The surface to be bound on the C-terminal KH-like domain of the bacterial GTPase Der posed a mixed chemical problem. It offered the edge of a β-strand, whose backbone could accept a partner, set among lysines, arginines, a glutamate and several hydrophobic side chains. None of the structures or effects described here was measured; all are model predictions.

Target sequence: MDTSPLNDLVERSVRKNPMARFQNRSMSISYATQTGIKPPTFIFFVPHAKGVHFSYERYLMNAIRSEFGFDKVPIKLIFRKKR

Starting minibinder: GSIVERYKLKVAGKTYILEVRPEEETISLIDENGNTSEREVDSPEEAEARGRALIKFAKKYLKKAKISAPDFMNKLYSILYKEGKDLESIVDQQ

The two are predicted to dock like this:
Amino acid sequence: MDTSPLNDLVERSVRKNPMARFQNRSMSISYATQTGIKPPTFIFFVPHAKGVHFSYERYLMNAIRSEFGFDKVPIKLIFRKKR
Amino acid sequence: GSIVERYKLKVAGKTYILEVRPEEETISLIDENGNTSEREVDSPEEAEARGRALIKFAKKYLKKAKISAPDFMNKLYSILYKEGKDLESIVDQQ
């Protein structure tokens, strides 16, 4: 899929539910892209991959399923450090 | 090939797989439905250190049949999530 709808969703999701700080540093998602379809695989670029709480990852997974309809398939979420 | 350290865990009747890939600098957790949570770490050495901590914790946890899957996952993610500076002390404490 194109990255524009995914990034629009991510921007809306983060605006509605801001990411928790990590070690007193602000957290954000610079961009996201889909790199696979079997299973649907999404990479999120963040300042600190270890700073993404499990509950926030589930929040993003639920948002993706709701917007794009991946309700019955496994999803792979990858968090990478922004360069 | 890349070195992959893989562990299968059964918690409350559900199976989870932990994968540690030092050369890729990643740690992944896979649930029984195939949902995968993957995090990049900062070095091969950090991946190995966190992998060792996870292995040690998981072995200790596997001896306890009564701990719930959510409690195990919370503790597992605490180890993944906590600042890496204290990782060695966490491993030593158990």
């Amino acid at each position: 899929m194109d990255t524009s709808p995914l990034n629009d969703l991510v921007e809306r999701s983060v605006r509605k539910n801001p990411m928790a700080r990590f070690q007193n540093r602000s957290m954000s998602i610079s961009y996201a892209t889909q790199t696979g379809i079997k299973p649907p695989t999404f990479i999120f670029f963040v300042p600190h991959a270890k700073g993404v709480h499990f509950s926030y990852e589930r929040y993003l997974m639920n948002a993706i399923r709701s917007e794009f309809g991946f309700d019955k398939v496994p999803i792979k979420l990858i968090f990478r450090k922004k360069r | 090939g890349s070195i992959v350290e893989r562990y299968k865990l059964k918690v409350a009747g559900k199976t989870y797989i932990l994968e540690v890939r030092p050369e890729e600098e990643t740690i992944s957790l896979i649930d029984e439905n195939g949902n995968t949570s993957e995090r990049e770490v900062d070095s091969p050495e950090e991946a190995e250190a966190r992998g060792r901590a996870l292995i040690k914790f998981a072995k200790k946890y596997l001896k306890k049949a009564k701990i719930s899957a959510p409690d195990f996952m919370n503790k597992l993610y605490s180890i993944l999530y906590k600042e890496g500076k204290d990782l060695e002390s966490i491993v030593d404490q158990q």

The binder's fourth strand, including residues 35 to 40, ran along target residues Ile75 to Lys81, and its two helices approached the target's Lys50 and Phe54. Each step was compared with the reference, the best design up to that point.

## Step 1: Leu62 and Tyr77

The first step changed binder leucine 62 to proline and tyrosine 77 to leucine. Leu62 lay in a loop without lasting target contact, while Tyr77, in the second helix, rested on the target's Phe54. The variant ranked better and became the reference. Leucine kept the Phe54 contact, suggesting that an aliphatic side chain sufficed, although the gain could have come from either replacement.

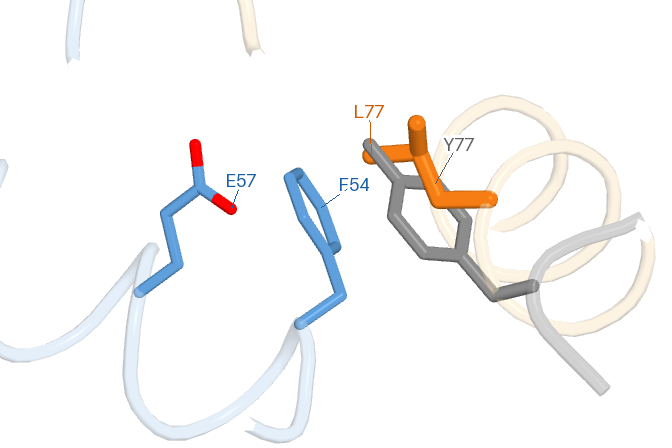
Tyrosine 77 to leucine near target Phe54 and Glu57, with the old side chain gray, the new one orange and target residues blue. Throughout, dashed lines are the polar contacts of just the one model drawn; the description keeps to bonds found in a majority of the models.

## Step 2: Arg50 and Tyr81

Arginine 50 to glutamate, in the first helix, was paired with tyrosine 81 to glycine, in a loop. The arginine had sat near the like charge of target Lys50, which the tyrosine grazed. This design scored below the reference. Glu50 hardly reached the lysine, and the Gly81 backbone hydrogen-bonded to target Gln23. Reversing the charge created no salt bridge, and any benefit may have been offset by the glycine's flexibility.

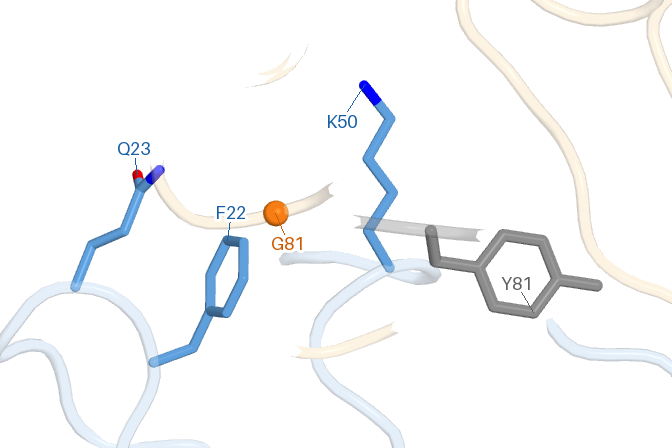
Tyrosine 81 to glycine, with the old binder laid onto the new pose, beside target Phe22, Gln23 and Lys50.

## Step 3: Glu40

Glutamate 40, in the binder's fourth strand, was changed to tryptophan. It had hydrogen-bonded to the backbone of target Phe79 and Lys81, lain against Arg80 and formed a salt bridge with Arg83. Predicted affinity fell sharply. Tryptophan kept the Phe79 and Arg80 contacts but lost the other two, so bulk apparently could not substitute for a carboxylate in this basic corner.

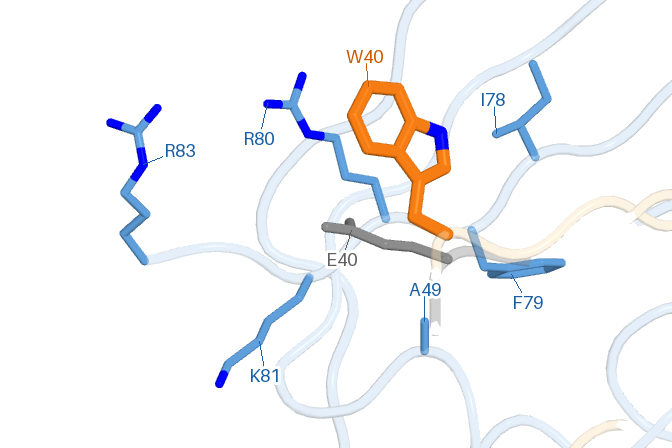
Glutamate 40 to tryptophan among target Phe79, Arg80, Lys81 and Arg83.

## Step 4: Ser37 and Leu77

Next came serine 37 to leucine and leucine 77 to lysine. The strand's serine had hydrogen-bonded to target Glu57, and the helix's leucine had touched Phe54. The pair ranked far worse, and the binder could no longer be placed reliably. Losing a hydroxyl beside an acid and putting a charge beside an aromatic ring were both plausible causes.

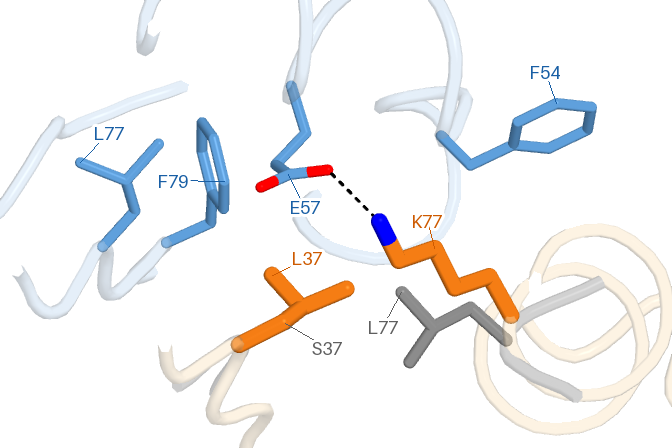
Serine 37 to leucine and leucine 77 to lysine, with target Phe54, Glu57, Leu77 and Phe79.

## Step 5: Arg39

Arginine 39 to valine altered a strand residue with many partners. It had lain against target Ala49, Val52 and Phe79, hydrogen-bonded to the Val52 backbone and formed a salt bridge with Glu57. The variant scored far below the reference, with no dependable binding arrangement. Valine suits a strand, but it presumably lacked the reach and charge needed here.

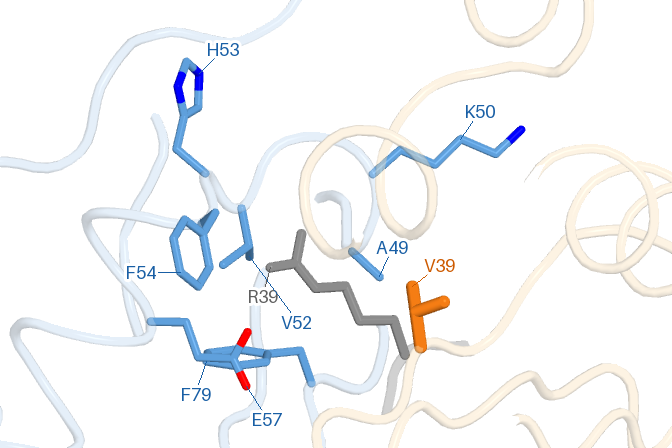
Arginine 39 to valine near target Ala49, Val52, Glu57 and Phe79.

## Step 6: Asp71

Aspartate 71, a second-helix residue with no persistent target contact, became glutamate. The design ranked worse. The longer acid also stayed clear of the target, and although binder Arg39 traded its packing on Val52 for a hydrogen bond to Ala49, the contacts offered no clear explanation.

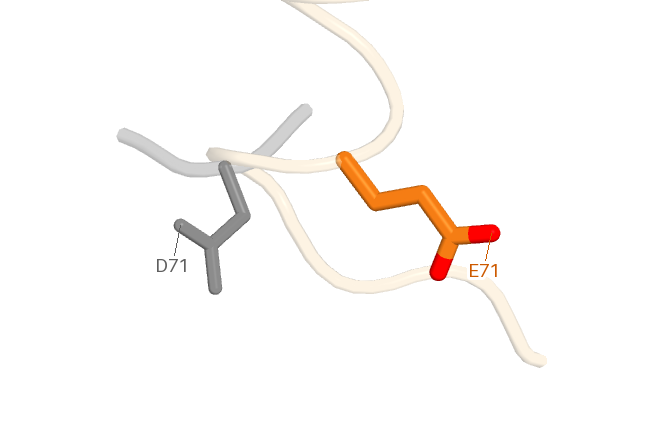
Aspartate 71 to glutamate, with no target residue near enough to draw.

## Step 7: Ser37, Pro70 and Asn74

This step combined serine 37 to glutamate, proline 70 to tyrosine and asparagine 74 to glutamate. Ser37 had bonded to target Glu57, while in the second helix Pro70 brushed Arg58 and Asn74 touched Phe54. Predicted affinity fell steeply. Tyr70 spread over target Phe54, Ser55 and Arg58, and Glu74 hydrogen-bonded to His53 and the Ser55 backbone. Glu37, however, pressed against Glu57, and that repulsion may have outweighed the added contacts.

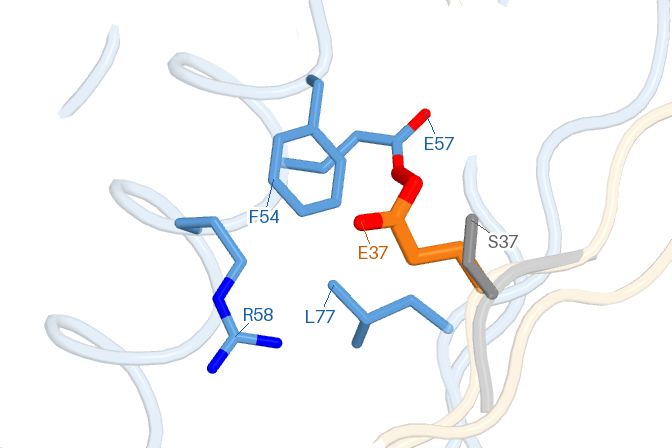
Serine 37 to glutamate beside target Phe54, Glu57 and Arg58.

## Step 8: Arg39

Arginine 39, the link to target Ala49, Val52, Glu57 and Phe79, was now changed to serine. The result ranked far worse, leaving the binder's position uncertain. A small polar residue thus did no better at holding the pose than valine, again pointing to length and charge.

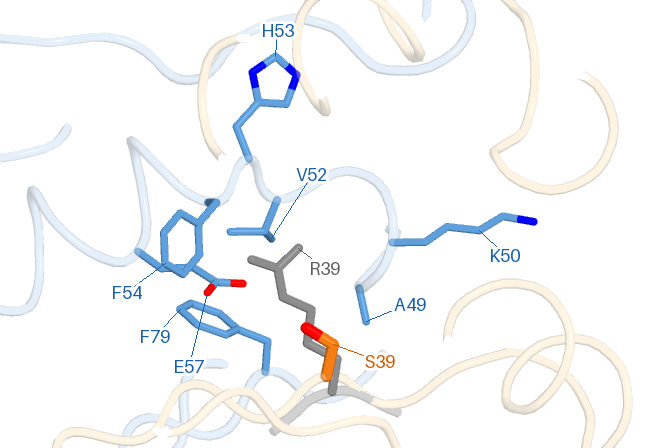
Arginine 39 to serine, with target Ala49, Val52, Glu57 and Phe79.

## Step 9: Glu40, Glu46 and Asn74

The replacements were glutamate 40 to aspartate, glutamate 46 to tryptophan and asparagine 74 to lysine. Glu40 had engaged target Phe79 to Lys81 and Arg83, Glu46 in the first helix had paired with Lys50, and Asn74 had touched Phe54. This variant scored far below the reference and yielded no trustworthy complex. Shortening one acid, removing another and adding a positive charge could each have suited the basic surface poorly.

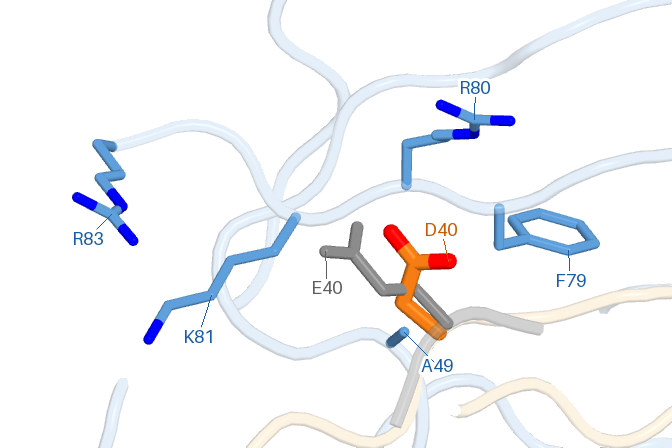
Glutamate 40 to aspartate near target Arg80, Lys81 and Arg83.

## Step 10: Arg39 and Glu40

Arginine 39 to lysine and glutamate 40 to glycine altered the neighbors that formed salt bridges with target Glu57 and Arg83, respectively. The design ranked far worse, and its docking was unresolved. Lysine preserves charge but has fewer hydrogen-bond donors, while glycine removes the acid and loosens a strand. Whether lysine alone would have been tolerated remained unknown.

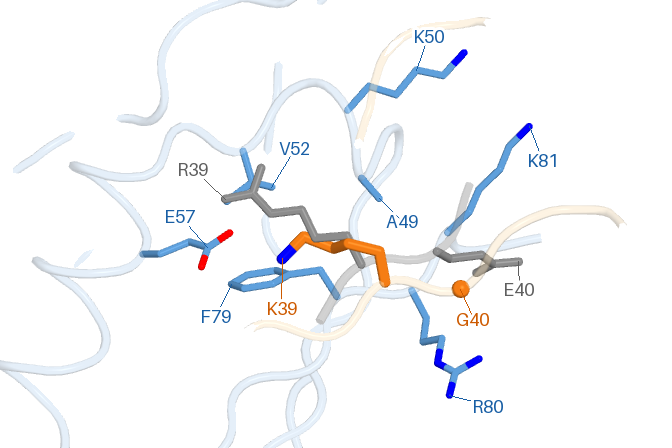
Arginine 39 to lysine and glutamate 40 to glycine, with target Val52, Glu57, Phe79 and Arg80.

## Step 11: Ala12, Pro44 and Glu83

Alanine 12 to glycine, proline 44 to alanine and glutamate 83 to proline came together. Only Glu83, in a loop, had steadily touched the target, at Phe22. Predicted affinity rose, and all three were carried forward. None of the new residues held a target contact, but binder Pro70 settled on Arg58, Tyr81 met His53, and Arg39 bonded to the Ala49 backbone. The benefit was probably indirect, perhaps through the binder's own conformation.

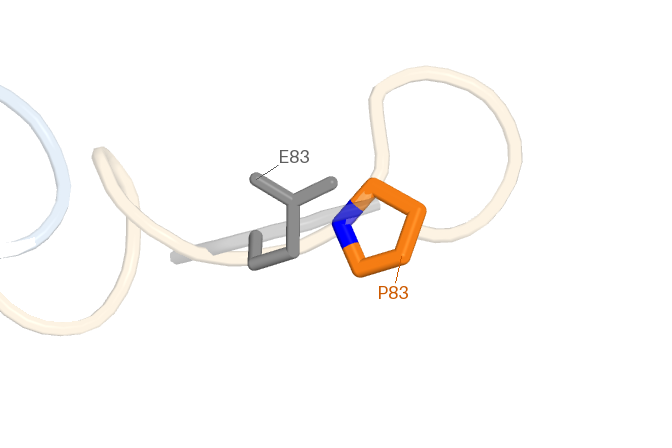
Glutamate 83 to proline, with the old binder laid onto the new pose and no target residue in range.

## Step 12: Glu38, Asp42 and Glu46

Three acids became amides: glutamate 38 to glutamine, aspartate 42 to glutamine and glutamate 46 to glutamine. Glu38, in the strand, had formed salt bridges with target Lys76 and Arg80, and the other two with Lys50. The variant scored far below the reference. Gln38 kept its backbone pairing and hydrogen-bonded to Lys76, but Gln42 and Gln46 disengaged, and binder Glu40 lost its bonds to Phe79 and Lys81. Since the shapes changed little, the collective loss of charge was the likely cause.

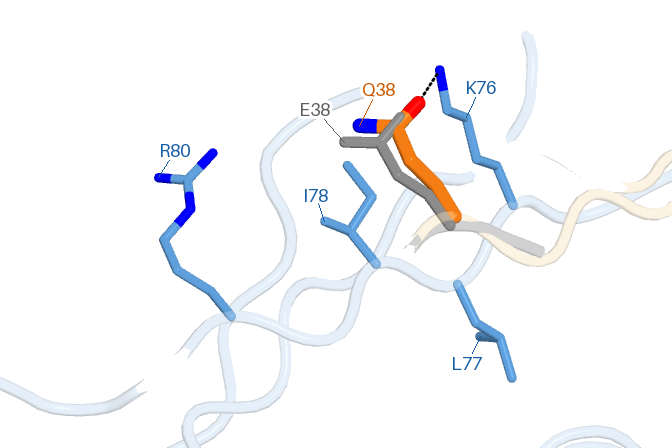
Glutamate 38 to glutamine beside target Lys76, Ile78 and Arg80.

## Step 13: Asn35, Thr36 and Glu40

Asparagine 35 to histidine and threonine 36 to glutamate accompanied glutamate 40 to tryptophan. Asn35 had hydrogen-bonded to target Arg65 and the Ile75 backbone, Thr36 had paired with Ile75 and Leu77, and Glu40 had bonded to Phe79 and Lys81. The combination ranked far worse, without a credible pose. Because Trp40 had been costly alone, little could be inferred about the other two.

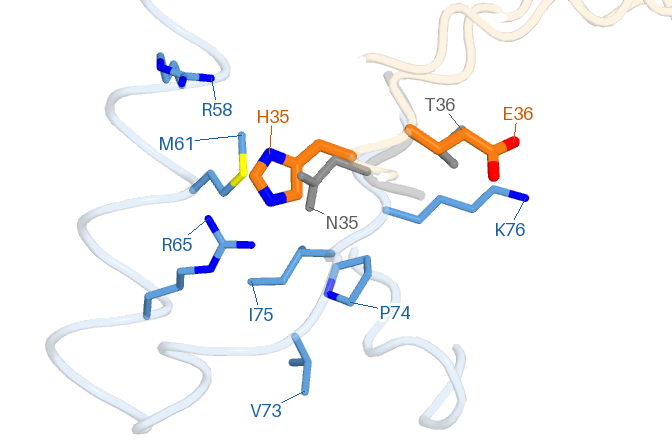
Asparagine 35 to histidine and threonine 36 to glutamate near target Met61, Arg65, Ile75 and Lys76.

## Step 14: Glu38 and Glu40

Glutamate 38 to lysine and glutamate 40 to lysine reversed two strand charges. The first acid had paired with target Lys76 and Arg80, and the second had lain against Arg80. Predicted affinity fell heavily, and no convincing complex emerged. The new lysines would have faced a row of positive charges, making repulsion a likely explanation.

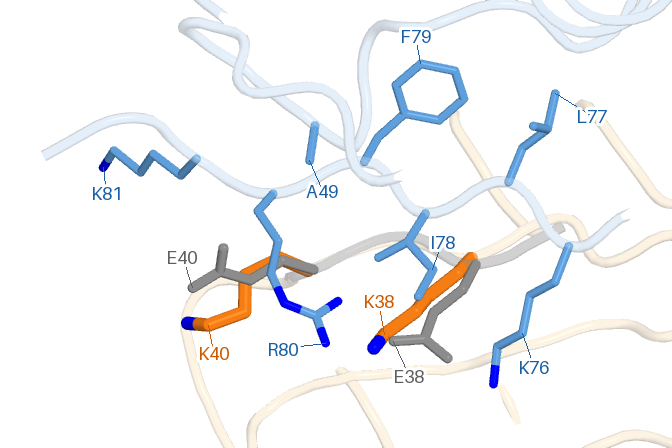
Glutamates 38 and 40 to lysine, laid onto the earlier design's pose, with target Lys76, Arg80, Lys81 and Arg83.

## Step 15: Asn33 and Glu38

Asparagine 33 to valine changed a loop residue that skimmed target Pro74, and glutamate 38 to leucine changed the partner of Lys76, Ile78 and Arg80. The design scored far below the reference. Val33 made similarly faint contact. Leu38 retained the backbone pairing and the packing on Ile78 but lost both salt bridges, which was probably the greater cost.

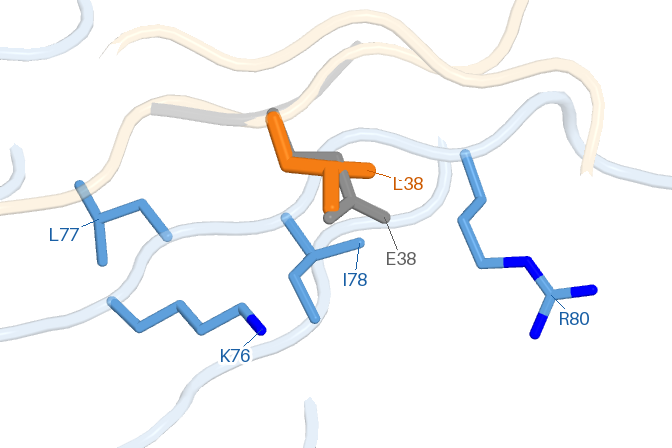
Glutamate 38 to leucine among target Lys76, Leu77, Ile78 and Arg80.

## Step 16: Leu80

Leucine 80, in the loop after the second helix and only just touching target Lys50, became proline. This variant ranked better and was adopted as the reference. Pro80 merely brushed Gln23, but binder Pro70 moved from Arg58 to Phe54, Leu77 left Phe54, Asn74 met His53, and Asn35 packed on Met61. Proline restricts the backbone, so it may have helped by reseating the helix.

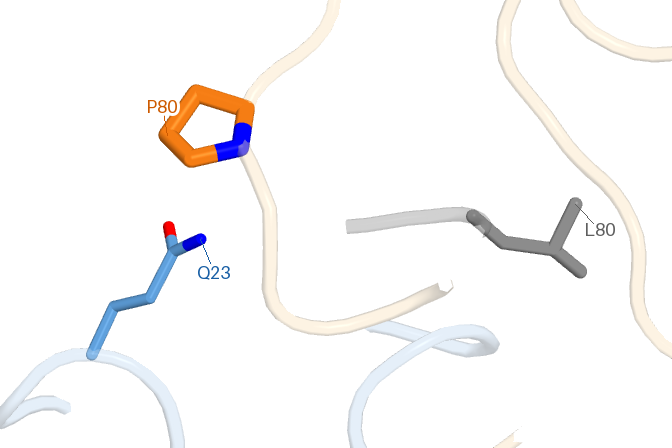
Leucine 80 to proline near target Gln23, with the old binder laid onto the new pose.

## Step 17: Gly34 and Glu40

Glycine 34 to methionine was combined with glutamate 40 to tryptophan. Gly34 had lightly touched target Pro74 and Ile75, while Glu40 contacted Phe79, Arg80, Lys81 and Arg83. The pair ranked far worse. Met34 packed on Pro74, but Trp40 again gave up the Lys81 hydrogen bond and Arg83 salt bridge, which could account for the decline.

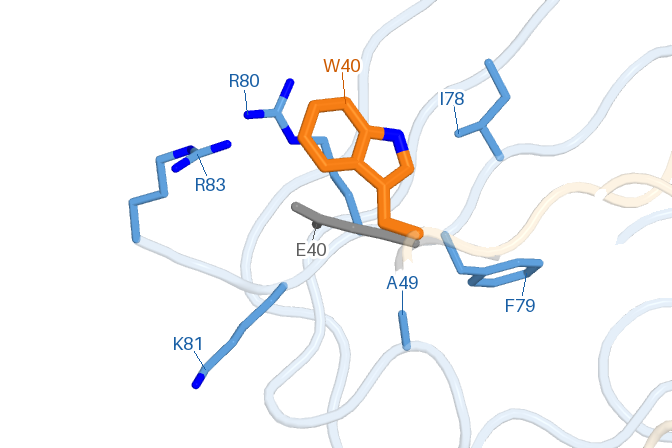
Glutamate 40 to tryptophan, with target Phe79, Arg80, Lys81 and Arg83.

## Step 18: Arg21, Pro62 and Ala69

Arginine 21 to lysine, proline 62 to lysine and alanine 69 to leucine were made together. Arg21, in the second strand, had sat near the like charge of target Lys76, and the others had no regular target contact. The ranking was essentially unchanged, so the reference stood. Lys21 preserved the same charge proximity, and Lys62 and Leu69 stayed off the interface.

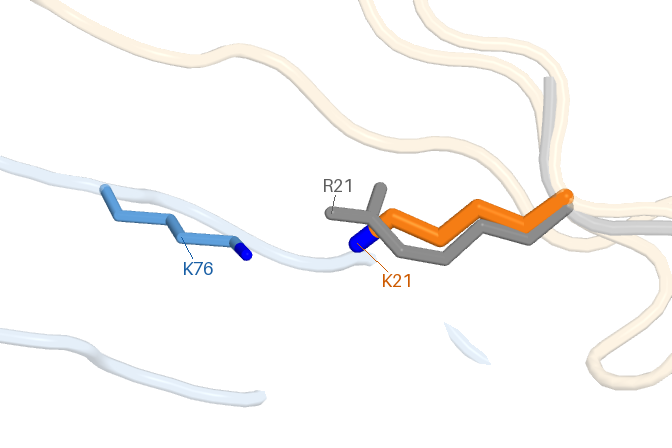
Arginine 21 to lysine beside target Lys76.

## What the predictions favor

The best design came from step 16 and ranked far better than the start, with a confidently modelled interface. It carried Gly12, Ala44, Pro62, Leu77, Pro80 and Pro83, and its fourth strand was unchanged.

Final sequence: GSIVERYKLKVGGKTYILEVRPEEETISLIDENGNTSEREVDSAEEAEARGRALIKFAKKYPKKAKISAPDFMNKLLSIPYKPGKDLESIVDQQ

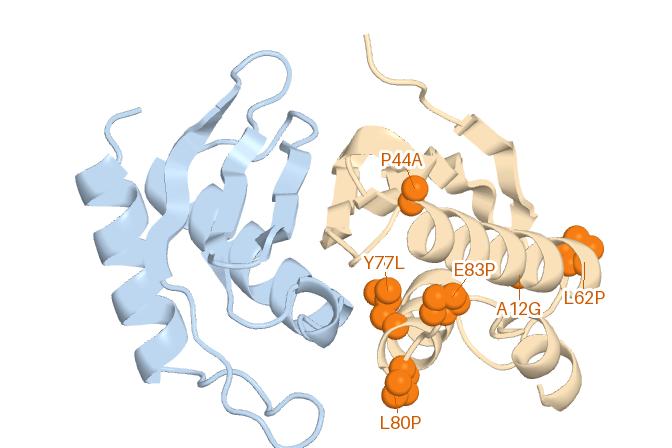
The final complex, with the target pale blue, the binder pale orange and side chains that differ from the start as orange spheres.

The predictions favored a binder strand paired with the backbone of target Ile75, Leu77 and Phe79, with side chains matched to the charges on either side. Binder position 39 called for arginine, long enough to lie on Val52 and Phe79 while reaching Glu57, and position 40 for glutamate facing Arg80, Lys81 and Arg83. Evidence from combined replacements also supported an acid at 38 for Lys76, acids at 42 and 46 for Lys50, and a small hydrogen-bonding residue at 37 for Glu57. Binder Asn35 bonded to Arg65, while Leu29, Pro70 and Met73 gave target Phe54 a nonpolar cover.

The changes to avoid were shortening Arg39, placing an acid against Glu57, and making the interface acids neutral, hydrophobic or positive. Predicted gains came instead from the binder's loops and helices, most clearly from proline at 80, with the strand's chemistry left intact.